The target is a CDI immunity protein domain-containing protein from Pseudobutyrivibrio.

Target sequence: MDLLQELLFLVFQVDGKLDTTAMLRLADNKAAGIEGITCSYNPDDEDYRDGYVTIDYWLGIEDETQYIEKEKFYNALSKLCDKHLEINPEDGEKIRKYLYKIKNDLKI

Starting nanobody, numbered sequentially along the chain: QVQLQESGGGLVQPGGSLRLSCAASGDVDSIDILGWYRQSPGKQRELVATISSGGRIYHVYSVKGRFTISRENAKNAWYLQMNSLKPEDTGVYYCHAAFDFFLNSWGQGTQVTVSS

Backbone model:
Amino acid sequence: MDLLQELLFLVFQVDGKLDTTAMLRLADNKAAGIEGITCSYNPDDEDYRDGYVTIDYWLGIEDETQYIEKEKFYNALSKLCDKHLEINPEDGEKIRKYLYKIKNDLKI
Amino acid sequence: QVQLQESGGGLVQPGGSLRLSCAASGDVDSIDILGWYRQSPGKQRELVATISSGGRIYHVYSVKGRFTISRENAKNAWYLQMNSLKPEDTGVYYCHAAFDFFLNSWGQGTQVTVSS
Repeated sequence: MDLLQELLFLVFQVDGKLDTTAMLRLADNKAAGIEGITCSYNPDDEDYRDGYVTIDYWLGIEDETQYIEKEKFYNALSKLCDKHLEINPEDGEKIRKYLYKIKNDLKI
Repeated sequence: QVQLQESGGGLVQPGGSLRLSCAASGDVDSIDILGWYRQSPGKQRELVATISSGGRIYHVYSVKGRFTISRENAKNAWYLQMNSLKPEDTGVYYCHAAFDFFLNSWGQGTQVTVSS
């Protein structure tokens, strides 16, 4: 499992369901995360890198910053949302609205 | 279908140590993330530490430098070494396995009590 998949497990899933609160934070151009692992693409962030989603995480002794290409991030998040909607189709309007906003903010 | 069983909990004085163990059986090769969670009285269950199938380790800030998650692949087991224990570490500790994003298995929990 690579870093992107680990981020999705830790930040965008809770108790076997998509964490729509984490998606709302990204749709509002805020960092999404839990203590010790976050992702962001806000241009005002110190470690922002154009074309990428920034992942900040704690690996024990010191923090680490990694970069995931924005298209790779969006495609993985969109697939996760599709998987959730197979089981929870009632969330469709909300989730597609968040995905649309995230896609626009990432300029994809 | 993975079954998880915790062990190693107990009563310990502040500053003491415990080692929690989780034994997994069933379809253990499908596990993507292994972890430990805890639930303190009156609070929601919270993440403590994870180790991914790729070996990447995560610990929450409150346990950084005191707790260490580890994995023993030959035994299908993972551990939480807990040092410098504090009263606020008191709670029920659960081992956890996640697969395919939305599938989770939980142990039954083991009590850890840190009290003078």

Every structure and binding outcome here is a computational prediction, not an assay result.

## Candidate 1

Carrying R to Q at position 56, Y to D at 58, D to Y at 100 and F to I at 101, the modelled complex appeared far less stable than the starting lead. In CDR2, R56 had formed a salt bridge with target E6, and Y58 had packed on target I34, E35 and G36. In CDR3, D100 had paired with target K83, and F101 had rested on target Q5, L8, F9 and L80. No reliable pose emerged, and no single swap could be blamed.

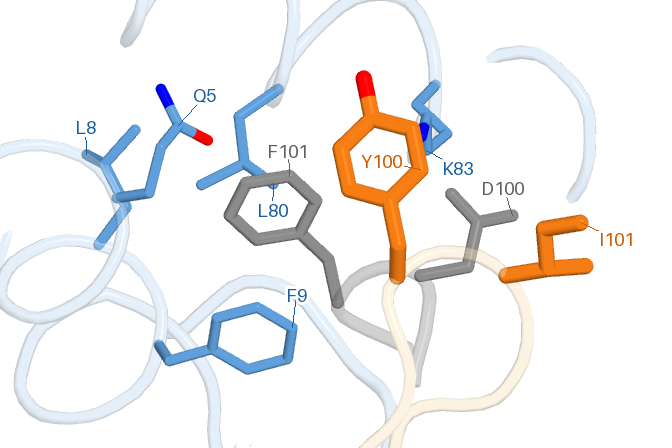
F to I at 101 and D to Y at 100, overlaid on the earlier pose near target F9, L80 and K83, with old side chains gray, new ones orange and target residues blue. The close-ups each come from a single predicted structure, whose polar contacts are dashed; the discussion ignores those that don't recur across predictions.

## Candidate 2

Following R to S at position 56, the binder was predicted to bind far less tightly, and its placement became uncertain. Serine is short and neutral, so it probably could replace neither arginine's salt bridge with target E6 nor its packing on target L3.

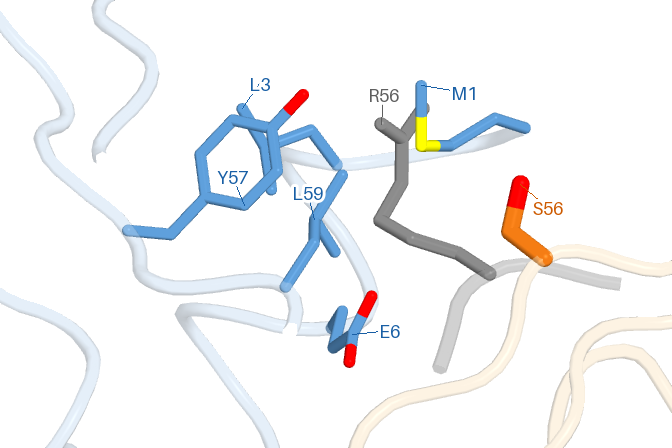
R to S at 56, near target L3 and E6.

## Candidate 3

Swapping S to W at position 52, F to Y at 99, D to W at 100 and N to H at 104 appeared to render the binder less potent in the model. S52 in CDR2 had hydrogen-bonded to target E6, while F99 and N104 in CDR3 had made little contact. The tryptophans may have crowded the interface, though no dependable pose confirmed this.

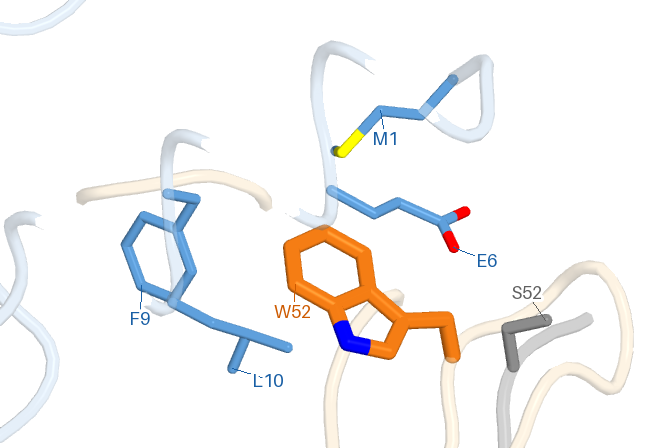
S to W at 52, near target E6 and F9.

## Candidate 4

The variant with F to M at position 102 showed reduced predicted binding. This CDR3 ring had nestled among target Q13, G16, K17, L18, L80, K83 and H84. Flexible methionine gave no trustworthy pose, suggesting that the site favors a flat, rigid ring over hydrophobicity alone.

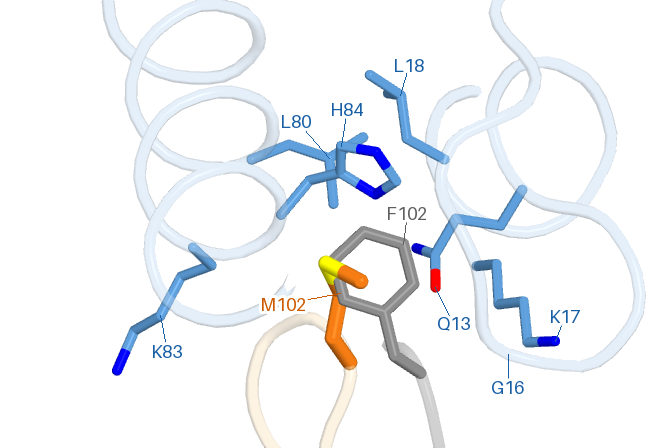
F to M at 102, near target L18, L80 and H84.

## Candidate 5

Carrying I to V at position 33, S to A at 53 and Y to S at 58, the modelled complex appeared much less stable and had no settled pose. I33 in CDR1 had packed on target M1 and F9, and S53 in CDR2 had hydrogen-bonded to the target M1 backbone. All three side chains shrank, plausibly leaving gaps.

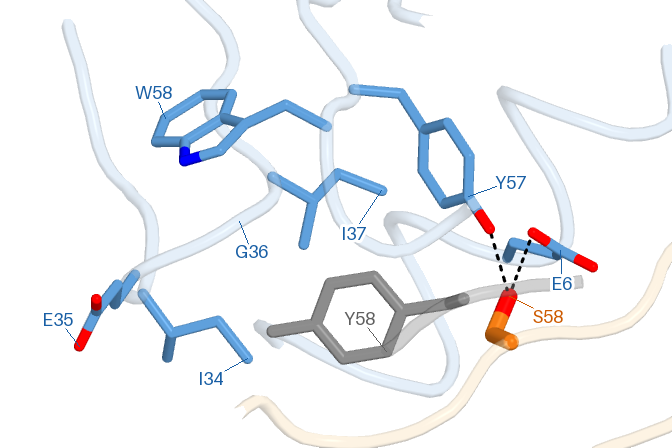
Y to S at 58, near target I34, E35 and G36.

## Candidate 6

Following D to N at position 32, I to T at 57 and Y to L at 58, the binder was predicted to bind more tightly and became the current lead. N32 in CDR1 added target F9 to its contact with M1. L58 kept only target G36 from tyrosine's contacts, but both it and T57 formed backbone hydrogen bonds to target Y57. CDR2 may have settled better against that strand, though no swap was tested alone.

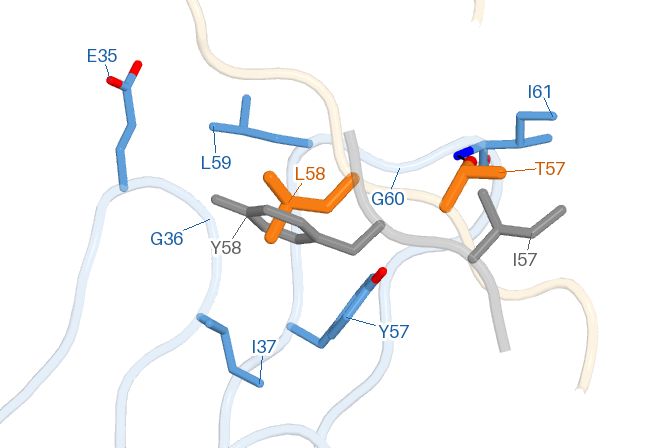
Y to L at 58 and I to T at 57, near target G36 and Y57.

## Candidate 7

Swapping D to S at position 29, I to L at 33 and D to G at 100 lowered predicted potency relative to the current lead. L33 kept target F9 and L10 but lost M1, and framework Y61 lost target W58 and L59. Positions 29 and 100 made little contact before or after, leaving the cause unclear.

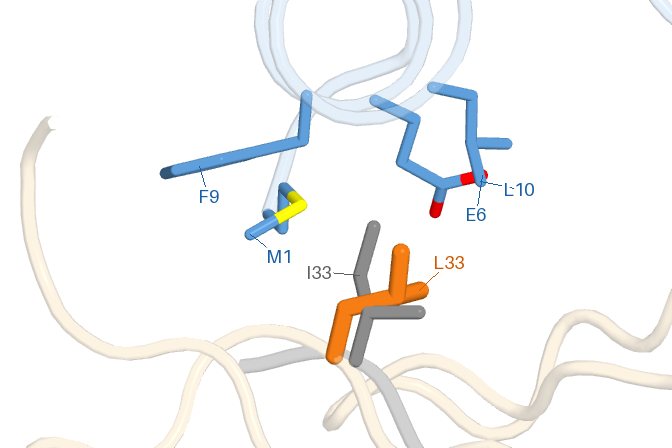
I to L at 33, near target M1, F9 and L10.

## Candidate 8

The variant with N to D at position 32, I to M at 33 and L to Y at 58 showed reduced predicted binding. D32 lost target F9, and M33 traded target M1 and L10 for E6. Y58 touched more of the target but dropped the backbone bond to target Y57, so broader contact did not guarantee a gain.

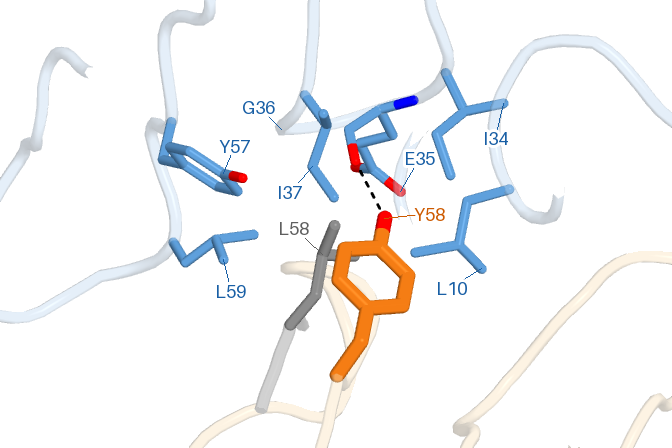
L to Y at 58, near target L10, I34 and Y57.

## Candidate 9

Carrying S to N at position 53, G to S at 54, A to Q at 98 and D to G at 100, the modelled complex appeared more stable, and this candidate became the current lead. In CDR2, N53 packed on target M1 and S54 hydrogen-bonded to its backbone. In CDR3, Q98 kept alanine's packing on target F9, and its longer, polar side chain added hydrogen bonds to that residue's backbone and to target Q13. These bonds may jointly explain the gain.

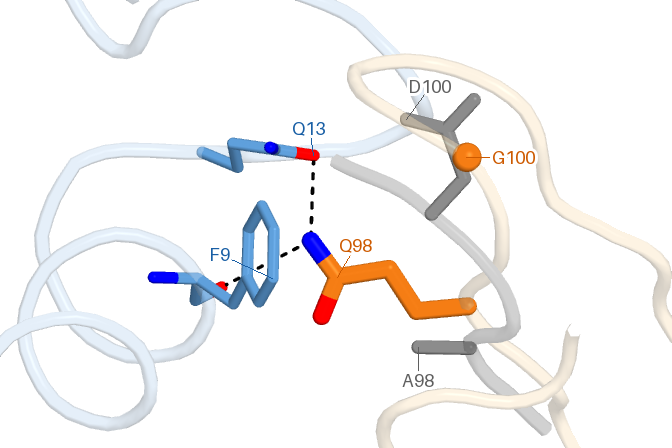
A to Q at 98 and D to G at 100, near target F9 and Q13.

## Candidate 10

Following T to V at position 50, Q to D at 98 and F to N at 101, the binder was predicted to bind far less tightly, with no credible pose. T50 in CDR2 had touched target L10. Aspartate lacks glutamine's reach and hydrogen-bond donor, and asparagine probably suited target L80 poorly.

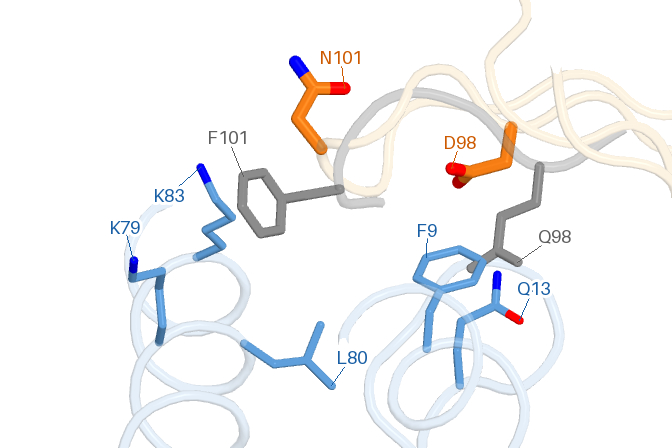
F to N at 101 and Q to D at 98, near target F9, Q13 and L80.

## Candidate 11

Swapping S to D at position 52, L to Y at 58 and F to H at 102 sharply lowered predicted potency and left the pose unresolved. Aspartate may have repelled nearby target E6, and polar histidine may have suited target L18 and L80 less well. The return of tyrosine further clouded the cause.

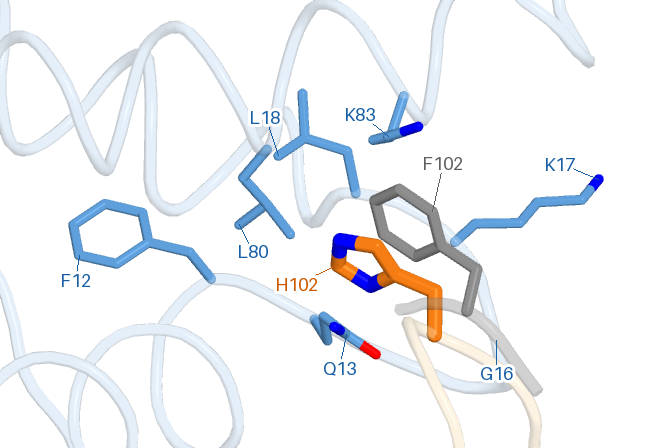
F to H at 102, overlaid on the earlier pose near target L18 and L80.

## Candidate 12

The variant with I to V at position 33, F to Y at 101, F to N at 102 and N to Y at 104 showed greatly reduced predicted binding. V33 retained only target F9, and Y104 touched target D15. Y101 moved into much of F102's former site, while N102 kept only target G16 and K17. One ring apparently could not do the work of two.

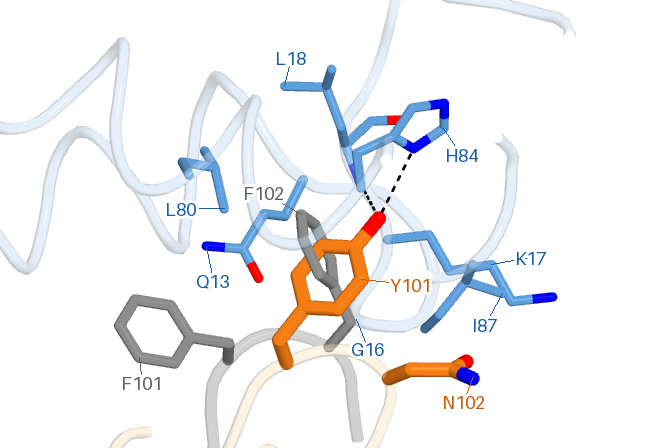
F to Y at 101 and F to N at 102, near target G16, L18 and H84.

## Candidate 13

Carrying I to L at position 33, Q to A at 98 and G to D at 100, the modelled complex appeared about as stable as the current lead, which was kept. A98 lost glutamine's hydrogen bonds, but D100 formed a salt bridge with target K83 and L33 added target E6. These changes may have balanced out.

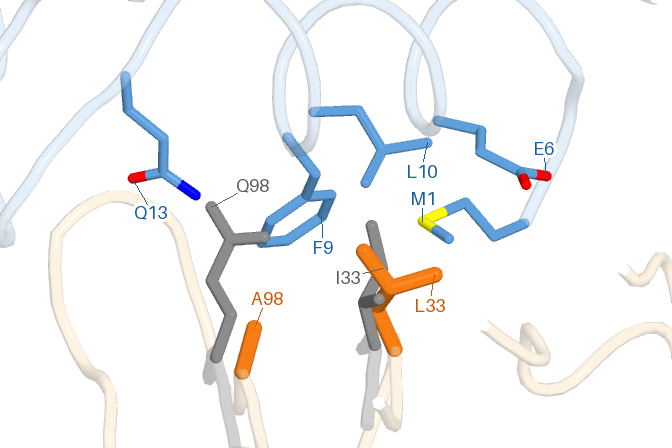
I to L at 33 and Q to A at 98, near target F9 and Q13.

## Candidate 14

Following L to G at position 58, the binder was predicted to bind far less tightly. Packing on target G36 and Y57 faded, and the backbone bond to the latter vanished. Leucine's side chain probably helped hold the backbone in place, which flexible glycine could not do.

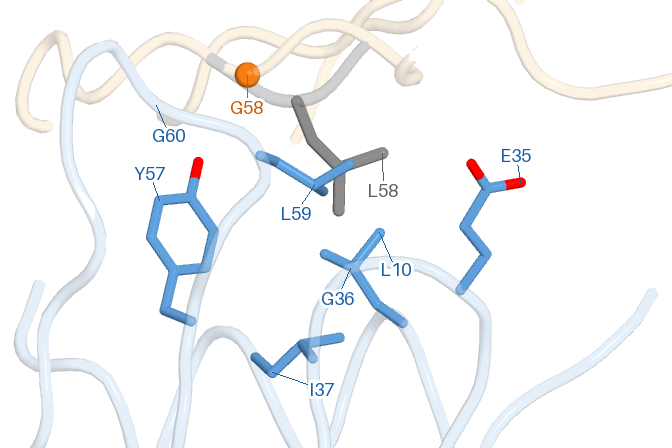
L to G at 58, near target G36 and Y57.

## Candidate 15

Swapping F to L at position 99 raised predicted potency, making this candidate the current lead. Neither residue steadily touched the target, so the effect was probably indirect, through the shape of CDR3. F101 gained packing on target L8 and F9, and a backbone bond to target Q13 passed from F101 to F102.

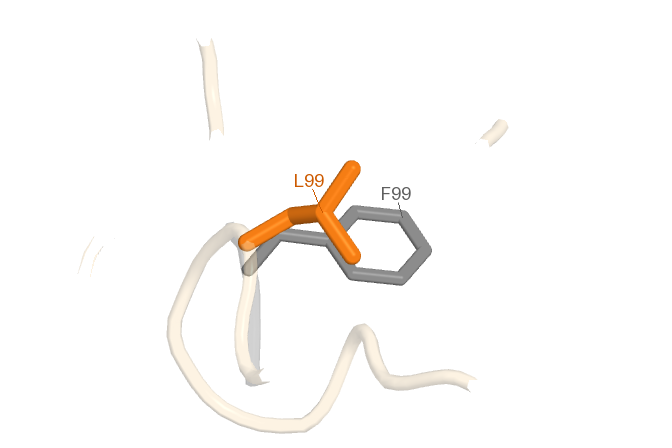
F to L at 99, with no target residue close enough to draw.

## Candidate 16

The variant with I to T at position 33, T to D at 57, G to R at 100 and F to M at 102 showed much weaker predicted binding and no reliable pose. Methionine had already fared worse alone. Threonine may also have been too polar for target F9 and L10, and arginine may have repelled target K83.

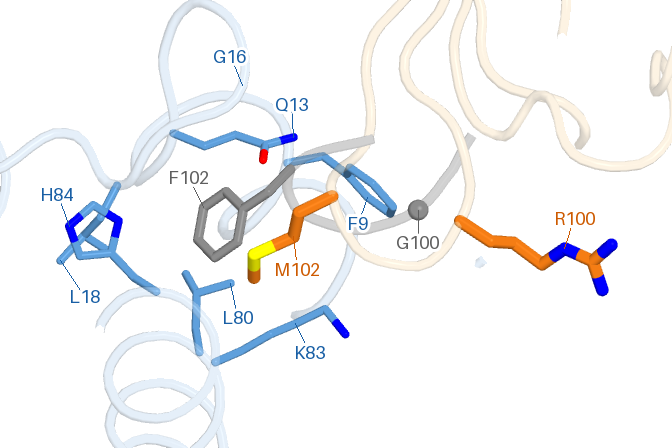
F to M at 102 and G to R at 100, overlaid on the earlier pose near target Q13, L80 and K83.

## Candidate 17

Carrying N to L at position 32, S to Y at 52, L to M at 58 and F to W at 101, the modelled complex appeared far less stable. Each new side chain touched more of the target, yet M58 lost the backbone bond to target Y57. I33, N53 and R56 also shed contacts, suggesting that the added bulk displaced neighbors.

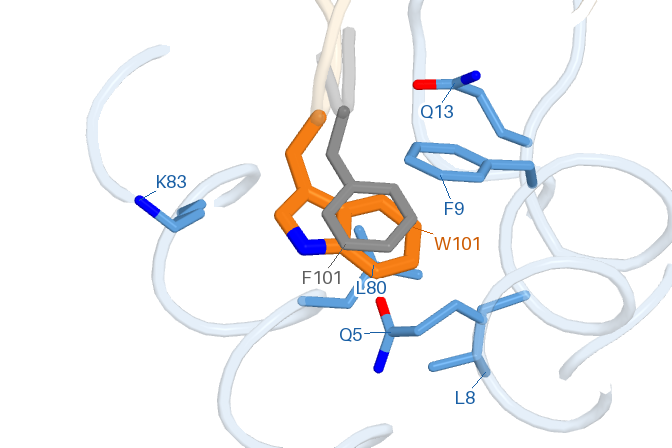
F to W at 101, near target L8, F9 and L80.

## Candidate 18

Following N to D at position 32, N to S at 53, Q to A at 98 and G to D at 100, the binder was predicted to bind far less tightly. D32 traded target F9 for M1, S53 only grazed target M1, and both A98 and F102 lost their bonds to target Q13. Unlike in candidate 13, D100 formed no salt bridge that might have compensated.

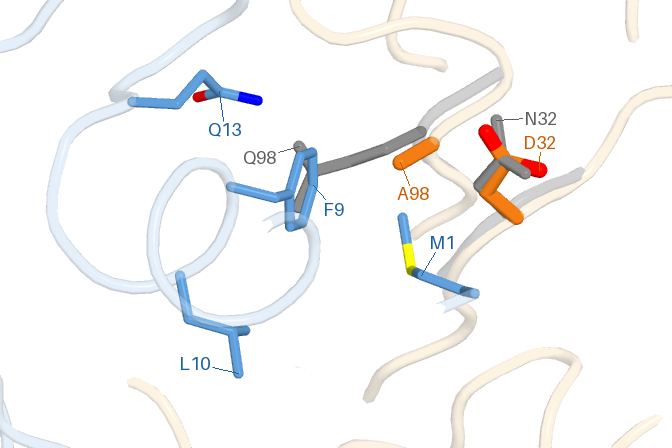
Q to A at 98 and N to D at 32, near target M1, F9 and Q13.

## What the target favors

Candidate 15 was the best overall, with a confidently modelled interface and far stronger predicted binding than the start. It combined the swaps from candidates 6, 9 and 15.

Final sequence: QVQLQESGGGLVQPGGSLRLSCAASGDVDSINILGWYRQSPGKQRELVATISNSGRTLHVYSVKGRFTISRENAKNAWYLQMNSLKPEDTGVYYCHAQLGFFLNSWGQGTQVTVSS

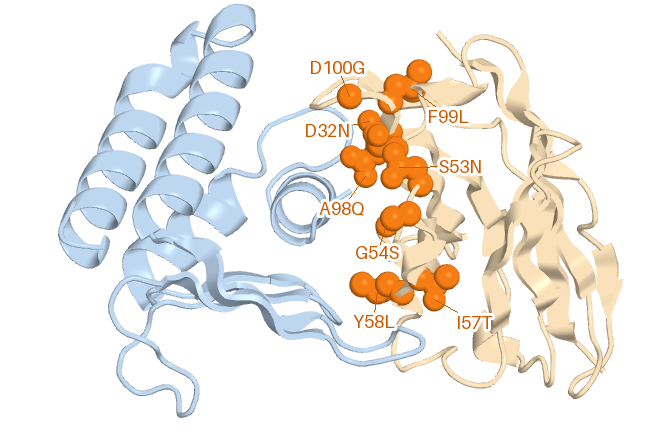
The final complex, with the target pale blue, the binder pale orange and changed side chains as orange spheres.

The predictions favored a long, positive side chain at binder position 56, where arginine paired with target E6 and E64. They favored leucine at 58, packed on target G36 and Y57, and phenylalanines at 101 and 102, covering the patch around target F9, L18, L80 and K83. Leucine at 99 helped without direct contact.

Less certain, because they were tested only in groups, were I33 against target F9 and L10, neutral amides at 32, 53 and 98, and threonine at 57.

The predictions argued against serine at 56, glycine at 58 and methionine at 102, each unfavorable alone. Candidates that replaced F101, enlarged S52 or shrank I33 also fared worse, though always alongside other swaps.